Side-chain changes in a minibinder against a Thermaceae NYN domain-containing protein

The target is an NYN domain-containing protein from Thermaceae, or possibly one domain of it.

Target sequence: MDRLALFIDGSFVYNCAKRMGWNVDHRKVIEHFPSGFALFNAFYYAPITDWNDERQQKFLDALIFMGYSVRSREVRGEAPSFEAHIATDLLITAPRWDVALLASGAAQLVPAVEAVRTMGKEVHLLGIPELVDLDIRSATDRFIDLKEYRELLEREGGGRRVFPDVTQELANTENASAEASEETRTEEG

Starting binder: MSLELALDIKELERLTEEREANPEKRSDYLYQEFDVAYKIYDYLEAVEVPESQEKLKEVIKEVAKDAVEETAEKLQDEFYKDNN

Structure prediction before any mutation:
């Protein structure tokens, strides 16, 4: 079974979502694309503008919950470029995977993409044509247009989160355990 | 299961009600709901329960998982909105 690795530039995917007019569900990405593969790892590259901001830390925790390996850097002002970090991760991890799914449009990645392809790896580019440099698109083995994957990847409009009477049922179970010895004996026996 | 689990479930419900009542603080409540839901889920992943509680454990875990997922998806919007 071929091994897959995901390399997701978070800012790039967010910008794709803004241009497309619909939001990508991060869990559907990590659930959908590994089908038929053994997933080696899914890297997510996220800028941090304030390391003391607990909200930003909680977003990183959410990605970890979904199964991502998060790469982050604190920056002030202009968001950092992750191309050098992505290129490094592609090259260092290449012996561990057969196919890379790369969500980035940056031409700066072309040398790294060409290098891993020379090592016999495949690189599939994920994005939209409007945000992908022609050079990187031409350097990859396959281009996957996010717009064609809406039915599989769109975040559902917040379905009613129903927390049923679970708390009441749990409390009844605990009370029933403590009280049922007395009441069950009385009523049934 | 523990008394702390029962209290955390009540806290998650309270936070949801407060969020619905206070739309101007929606983001703050979502982060708190995430934390509590994650705590519940993590505990239920690890805990062993009597057979009489296996069904309840599964129900609670599924609802907690849904809560984590829902808040996680909305945290992306807050993360990039603040960074742009």
């Amino acid at each position: 079974m071929d091994r897959l690795a995901l390399f997701i530039d978070g800012s790039f995917v967010y910008n794709c979502a803004k241009r497309m007019g619909w939001n990508v569900d991060h869990r559907k990405v990590i659930e959908h694309f590994p089908s038929g593969f053994a997933l080696f790892n899914a890297f997510y590259y996220a800028p941090i503008t304030d390391w003391n901001d607990e909200r930003q830390q909680k977003f990183l925790d959410a990605l970890i919950f979904m199964g991502y390996s998060v790469r982050s850097r604190e920056v002030r002002g202009e968001a950092p470029s992750f191309e050098a970090h992505i290129a490094t991760d592609l090259l260092i991890t290449a012996p561990r995977w057969d196919v890379a799914l790369l969500a980035s449009g940056a031409a700066q990645l072309v040398p790294a993409v060409e290098a891993v392809r020379t090592m016999g790896k495949e690189v599939h580019l994920l994005g939209i044509p409007e945000l992908v440099d022609l050079d990187i698109r031409s350097a990859t083995d396959r281009f996957i247009d996010l717009k064609e994957y809406r039915e599989l990847l769109e975040r559902e409009g917040g379905g009613r989160r129903v927390f049923p009477d679970v708390t009441q049922e749990l409390a009844n179970t605990e009370n029933a355990s403590a009280e049922a010895s007395e009441e069950t004996r009385t009523e049934e026996g | 299961m523990s008394l702390e689990l029962a209290l955390d479930i009540k806290e998650l419900e309270r936070l949801t009600e407060e969020r619905e009542a206070n739309p101007e603080k929606r983001s703050d409540y979502l982060y708190q709901e995430f934390d509590v839901a994650y705590k519940i889920y993590d505990y239920l992943e690890a805990v062993e329960v009597p057979e009489s509680q296996e069904k309840l454990k599964e129900v609670i875990k599924e609802v907690a998982k849904d809560a984590v997922e829902e808040t996680a998806e909305k945290l992306q919007d807050e993360f990039y909105k603040d960074n742009n």

Every structure and binding outcome described here is a computer prediction, not a measurement.

1. What does I9->N/E73->Y do to the starting binder? Computed binding goes up sharply. Binder E73 forms a salt bridge with target R155 but lies near the like-charged D25. Tyrosine gives up that bridge, hydrogen-bonds to D25 and still rests against target M66 and R155, plausibly relieving repulsion. In helix 1, N9 trades contact with target F163 for V166 and a hydrogen bond to the P164 backbone. Neither change is tested alone, and both enter the baseline, the best design so far.

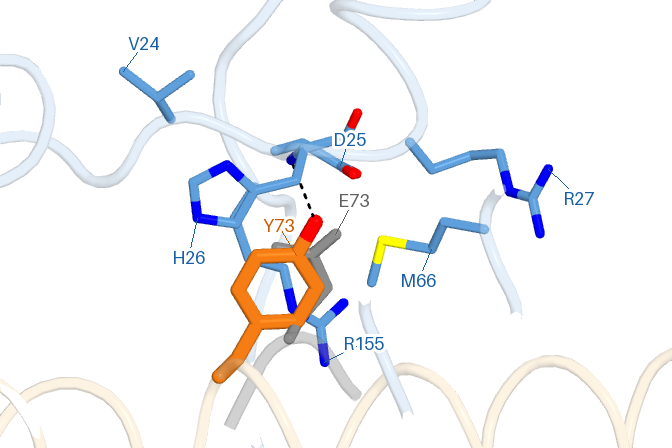
E73->Y beside target D25, H26, M66 and R155, with the old side chain gray, the new one orange and target residues blue. Only one of the repeated predictions is pictured each time, with dashes for its possible hydrogen bonds; some don't hold up in repeat predictions, and the text doesn't count them.

2. How does E69->D in helix 3 fare? It is inferior by the score. Both acids form a salt bridge with target R27, but only glutamate also reaches target F65 and M66. Its extra carbon appears to supply useful packing, and the baseline keeps E69.

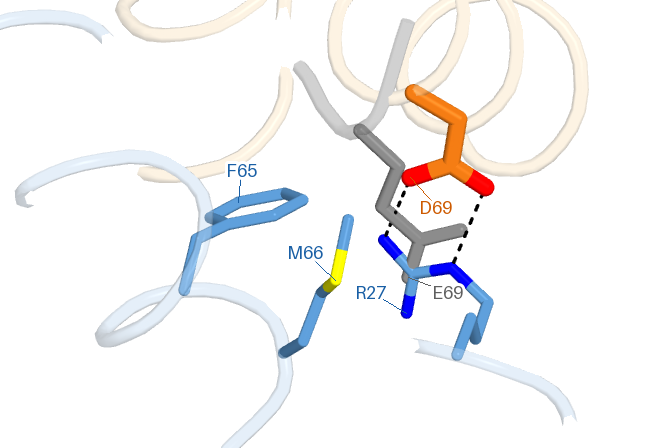
E69->D with target R27, F65 and M66.

3. What follows from Y31->I in helix 2? The change is predicted to be advantageous and joins the baseline. Isoleucine loses the tyrosine's hydrogen bonds to target R55 yet stays against E54, R55 and K58, while binder S27 gains contact with R55. A compact hydrophobic group may fit the carbon stems of these charged residues better.

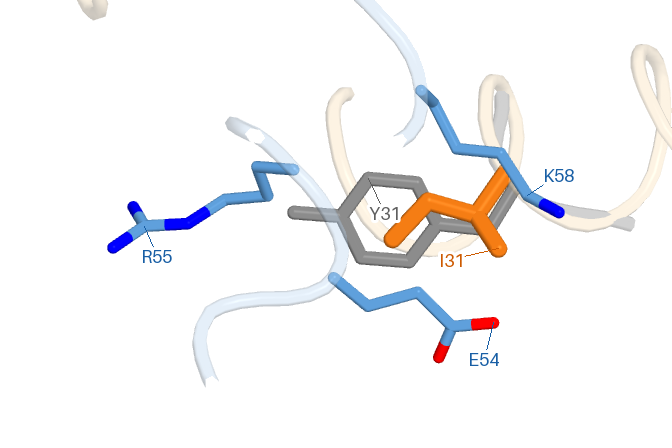
Y31->I with target E54, R55 and K58.

4. What happens with L75->E/Q76->A/F79->D, late in helix 3? Computed binding goes down steeply. Binder F79 lies against target A46, P47, Q56, F59 and L60, whereas aspartate offers only a hydrogen bond to T49. A76 loses target F59 and N23 and only grazes Y14. E75 gains a salt bridge with target R55 but approaches the acidic D53. Lost hydrophobic packing is a likely cause, though no single change can be blamed.

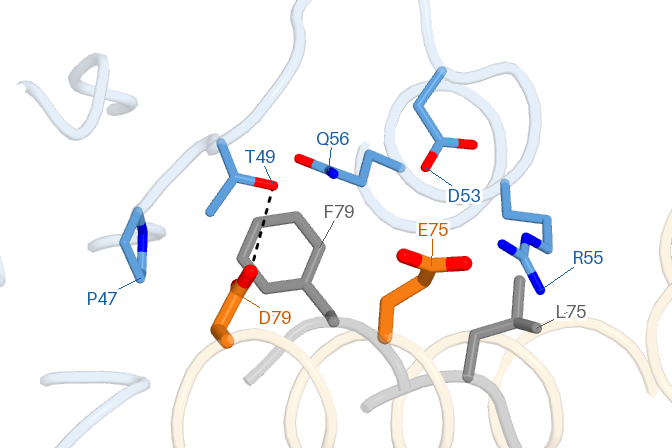
F79->D and L75->E with target P47, T49, D53, R55 and Q56, the old binder overlaid on the new pose.

5. Does E13->D in helix 1 make a difference? It is predicted to be damaging. Glutamate lies against target F163, which the shorter aspartate hardly reaches. With the charge unchanged, this suggests that length matters here. A salt bridge from binder D66 to target R155 also disappears.

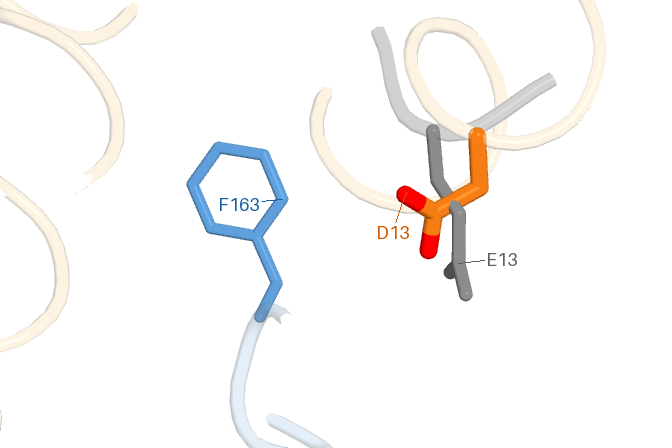
E13->D with target F163.

6. How does the candidate E33->M/F34->R/D77->Y compare with the baseline? It is far inferior by the score. In the baseline, E33 pairs with target R161, F34 sits against target K58, D61 and A62, and D77 hydrogen-bonds to target Y14. The candidate cannot be placed reliably on the target, so its contacts and the cause of the drop remain unknown.

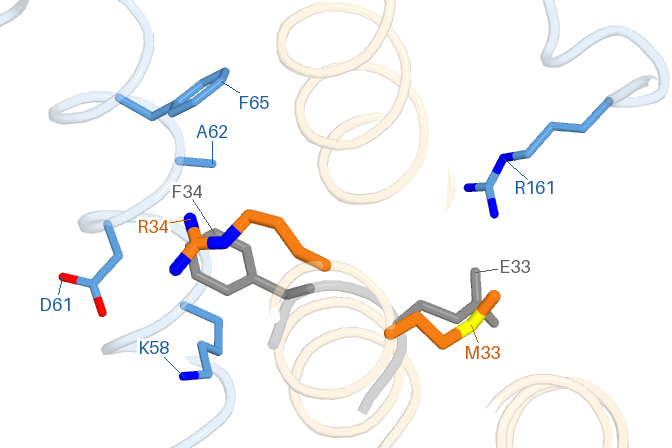
F34->R and E33->M with target K58, D61, A62, F65 and R161, the candidate overlaid on the baseline pose.

7. What is the effect of A67->E/E70->D/Y80->F in helix 3? The combination is predicted to be strongly damaging. D70 loses the glutamate's salt bridge to target R161, which E67 only brushes, as alanine does. F80 keeps target Y14 but loses G10, S11, F59 and the hydrogen bond to Y44. The binder also shifts, so the cost may be spread across several sites.

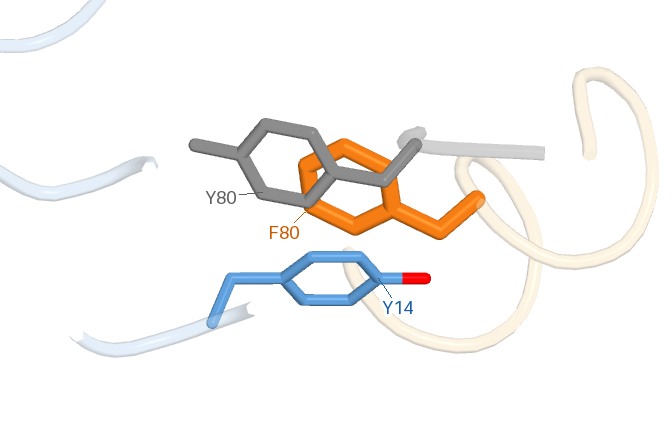
Y80->F with target Y14, the old binder overlaid on the new pose.

8. What does V63->W in helix 3 bring? Computed binding goes down. Valine sits against target F163, whereas tryptophan lies against R161. The binder moves, and helix 1 loses contacts with target F163, P164 and V166. The large ring probably does not fit the space that valine fills.

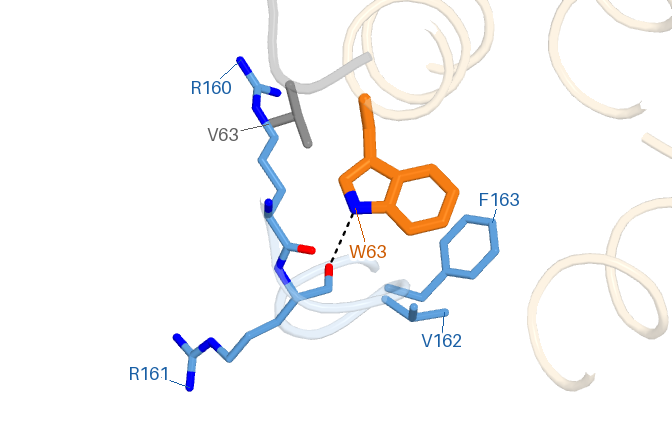
V63->W with target R160, R161, V162 and F163.

9. How does D35->M in helix 2 turn out? By the score, it is far inferior. Aspartate forms a salt bridge with target K58, despite the nearby acidic E54. Methionine still touches K58 but cannot pair with its charge. The bridge seems to be worth more than relief from the repulsion.

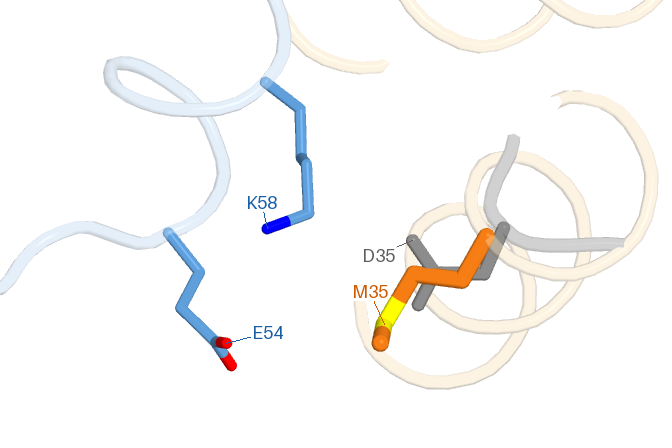
D35->M with target E54 and K58.

10. What comes of I31->V/Y41->K/L56->D? Computed binding goes down by a large margin. Binder L56, in helix 3, nestles against target P164, E169 and L170, while aspartate meets V166 and puts a negative charge near E169. V31 keeps only target E54, K41 still contacts target F65, and the binder shifts. An acid looks poorly suited to position 56, although the other changes may contribute.

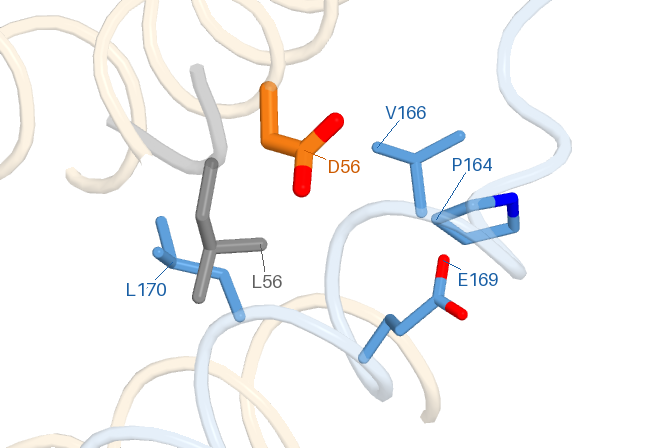
L56->D with target P164, V166, E169 and L170.

11. Where does E13->Q/L75->A stand against the baseline? It is predicted to be highly damaging. Q13 still contacts target F163 and A75 still contacts target R55, so the direct contacts do not explain the result. Elsewhere, binder D66 loses its salt bridge to target R155, and binder Q76 and D77 lose interactions with target Y14.

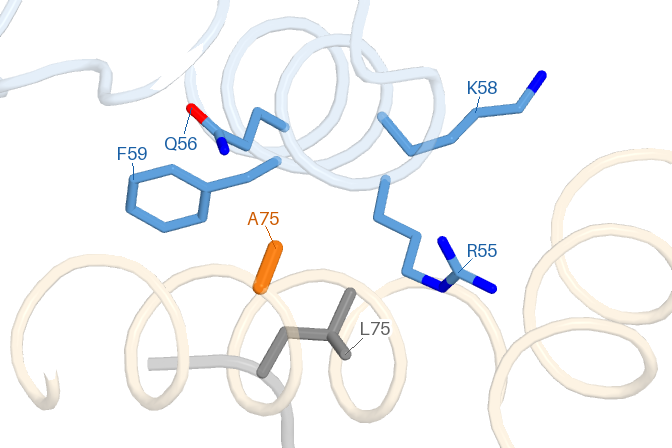
L75->A with target R55, Q56, K58 and F59.

12. What does E33->Y do in helix 2? It is inferior by the score. The salt bridge to target R161 gives way to a glancing contact with F163, and binder T16 loses its own hydrogen bond to R161. The acid may help hold that arginine where other binder residues can engage it.

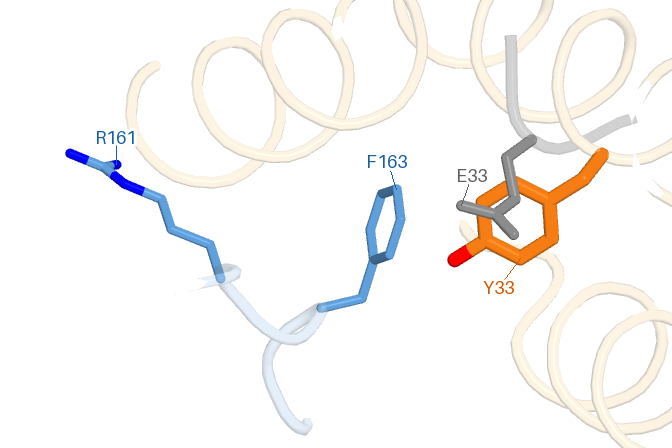
E33->Y with target R161 and F163.

13. How does L56->K/T71->Y/Y80->L in helix 3 perform? Computed binding goes down. K56 leaves target P164, E169 and L170 and just reaches T173. Y71 loses the threonine's contact with target K58 and only skims V162, while L80 retains target Y14 alone. With the whole binder displaced, the separate effects cannot be untangled.

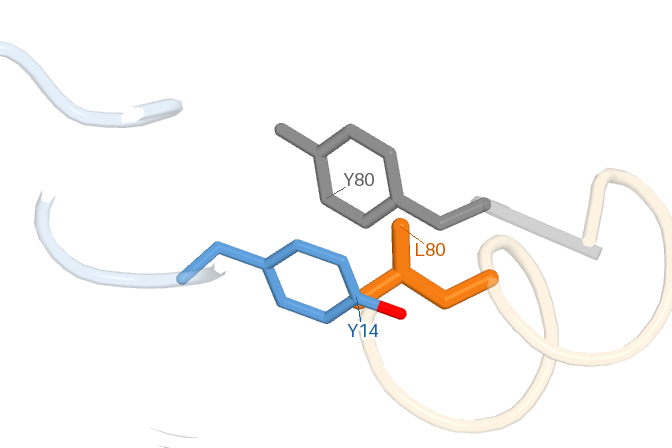
Y80->L with target Y14, the old binder overlaid on the new pose.

14. What is the result of Y41->M in helix 2? The change is predicted to be severely damaging. Tyrosine rests against target F65, and methionine makes little contact with it. Binder L75 and E78 also lose their interactions with target R55. A broad aromatic ring probably covers F65 better than a thin, flexible chain.

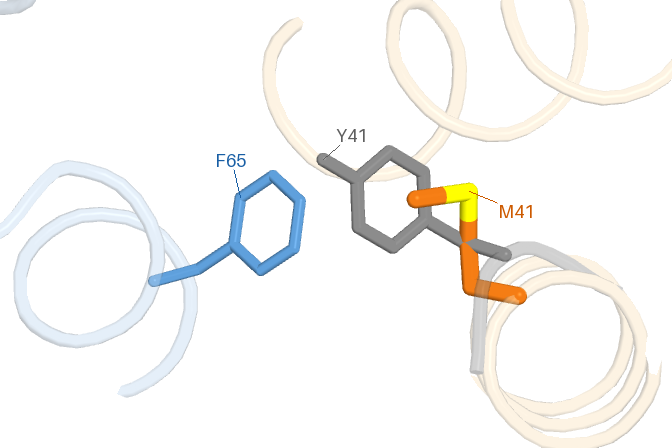
Y41->M with target F65.

15. What about E13->L/Y73->W? This candidate is far inferior by the score. In the current baseline model, Y73 contacts target R155 and both touches and hydrogen-bonds to N23. Tryptophan keeps only R155. L13 still meets target F163, but the binder shifts and loses contacts with target V166 and L170. The bulkier ring may fit poorly, though its effect is not isolated.

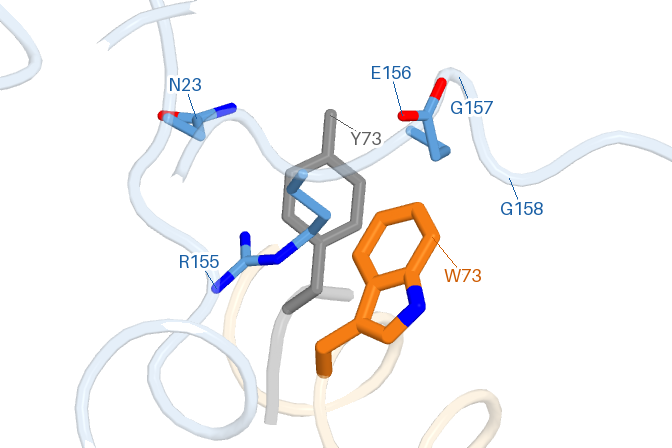
Y73->W with target N23, R155, E156, G157 and G158.

16. Which way does E13->Y/Y38->F/Q76->Y move the prediction? Computed binding goes down. Each position keeps its packing partners on the target: F163 for Y13, F65 for F38, and Y14 and F59 for Y76. However, the hydrogen bonds from binder Q76 to target N23 and from binder D77 to target Y14 vanish, as does the salt bridge from binder D66 to target R155. These polar losses may outweigh the packing gained by binder Y73 and L75.

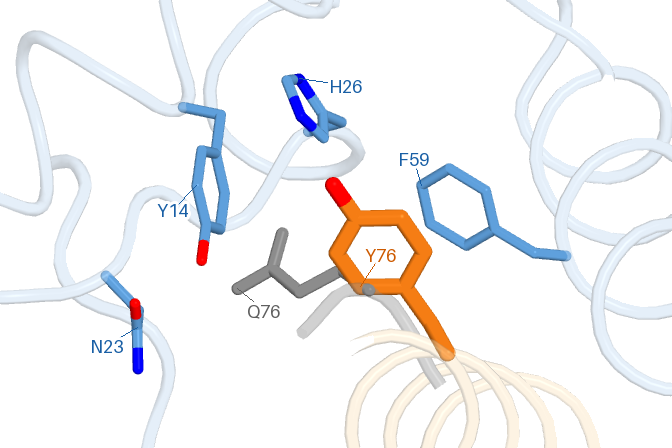
Q76->Y with target Y14, N23, H26 and F59.

17. What happens with N9->I/Y38->R/Y80->L? The candidate is superior by the score, and all three changes are kept. I9 returns to target F163, giving up V166 and the hydrogen bond to the P164 backbone. R38 lies against target F65, as the tyrosine does, and L80 keeps only target Y14. Binder I60 gains contact with target F163 and P164, which may offset the losses. Y80->L also appears in the inferior candidate 13, so its own value is unsettled.

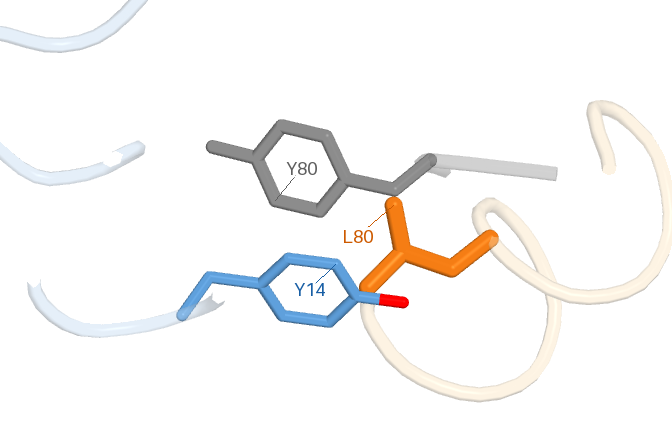
Y80->L beside target Y14, with the old binder superimposed on the new pose.

Candidate 17 is the best design overall. It carries Y31->I/Y38->R/E73->Y/Y80->L relative to the start, is far superior to it by the score, and has a confidently predicted interface.

Final binder: MSLELALDIKELERLTEEREANPEKRSDYLIQEFDVARKIYDYLEAVEVPESQEKLKEVIKEVAKDAVEETAYKLQDEFLKDNN

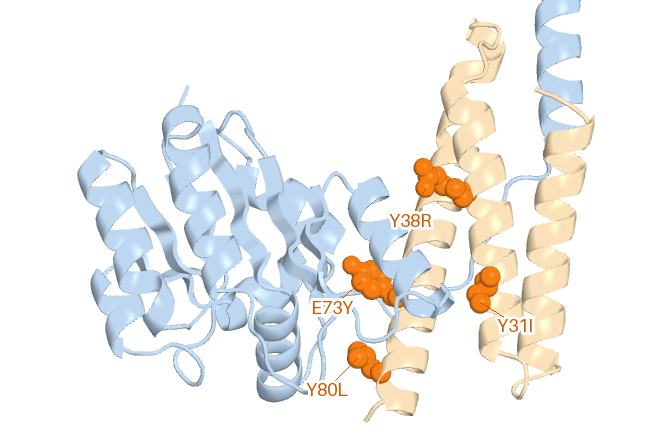
The final complex, with the target pale blue, the binder pale orange and side chains that differ from the start as orange spheres.

The predictions favor a binder that covers the target's hydrophobic patches with side chains of matching size. Binder I9, L12, L56, I60 and a small V63 line the target stretch from F163 to L170. An aromatic Y41 covers target F65, a compact I31 sits by target E54, and L75, Q76 and F79 meet the target helix around R55 and F59. A neutral, hydrogen-bonding Y73 appears to suit target D25. Positions 56, 73, 75, 76 and 79 are varied only in combinations, so their preferences are less certain. Positions 9, 38 and 80 each take more than one side chain among the successive baselines.

The predictions also favor binder acids facing the target's basic residues: E33 and probably E70 for R161, D35 for K58, and E69 for R27. They argue against replacing E33 or D35 with uncharged side chains, shortening E13 or E69, putting a bulky ring at 63 or removing the ring at 41. More tentatively, they disfavor a charge at 56 or an acid at 79.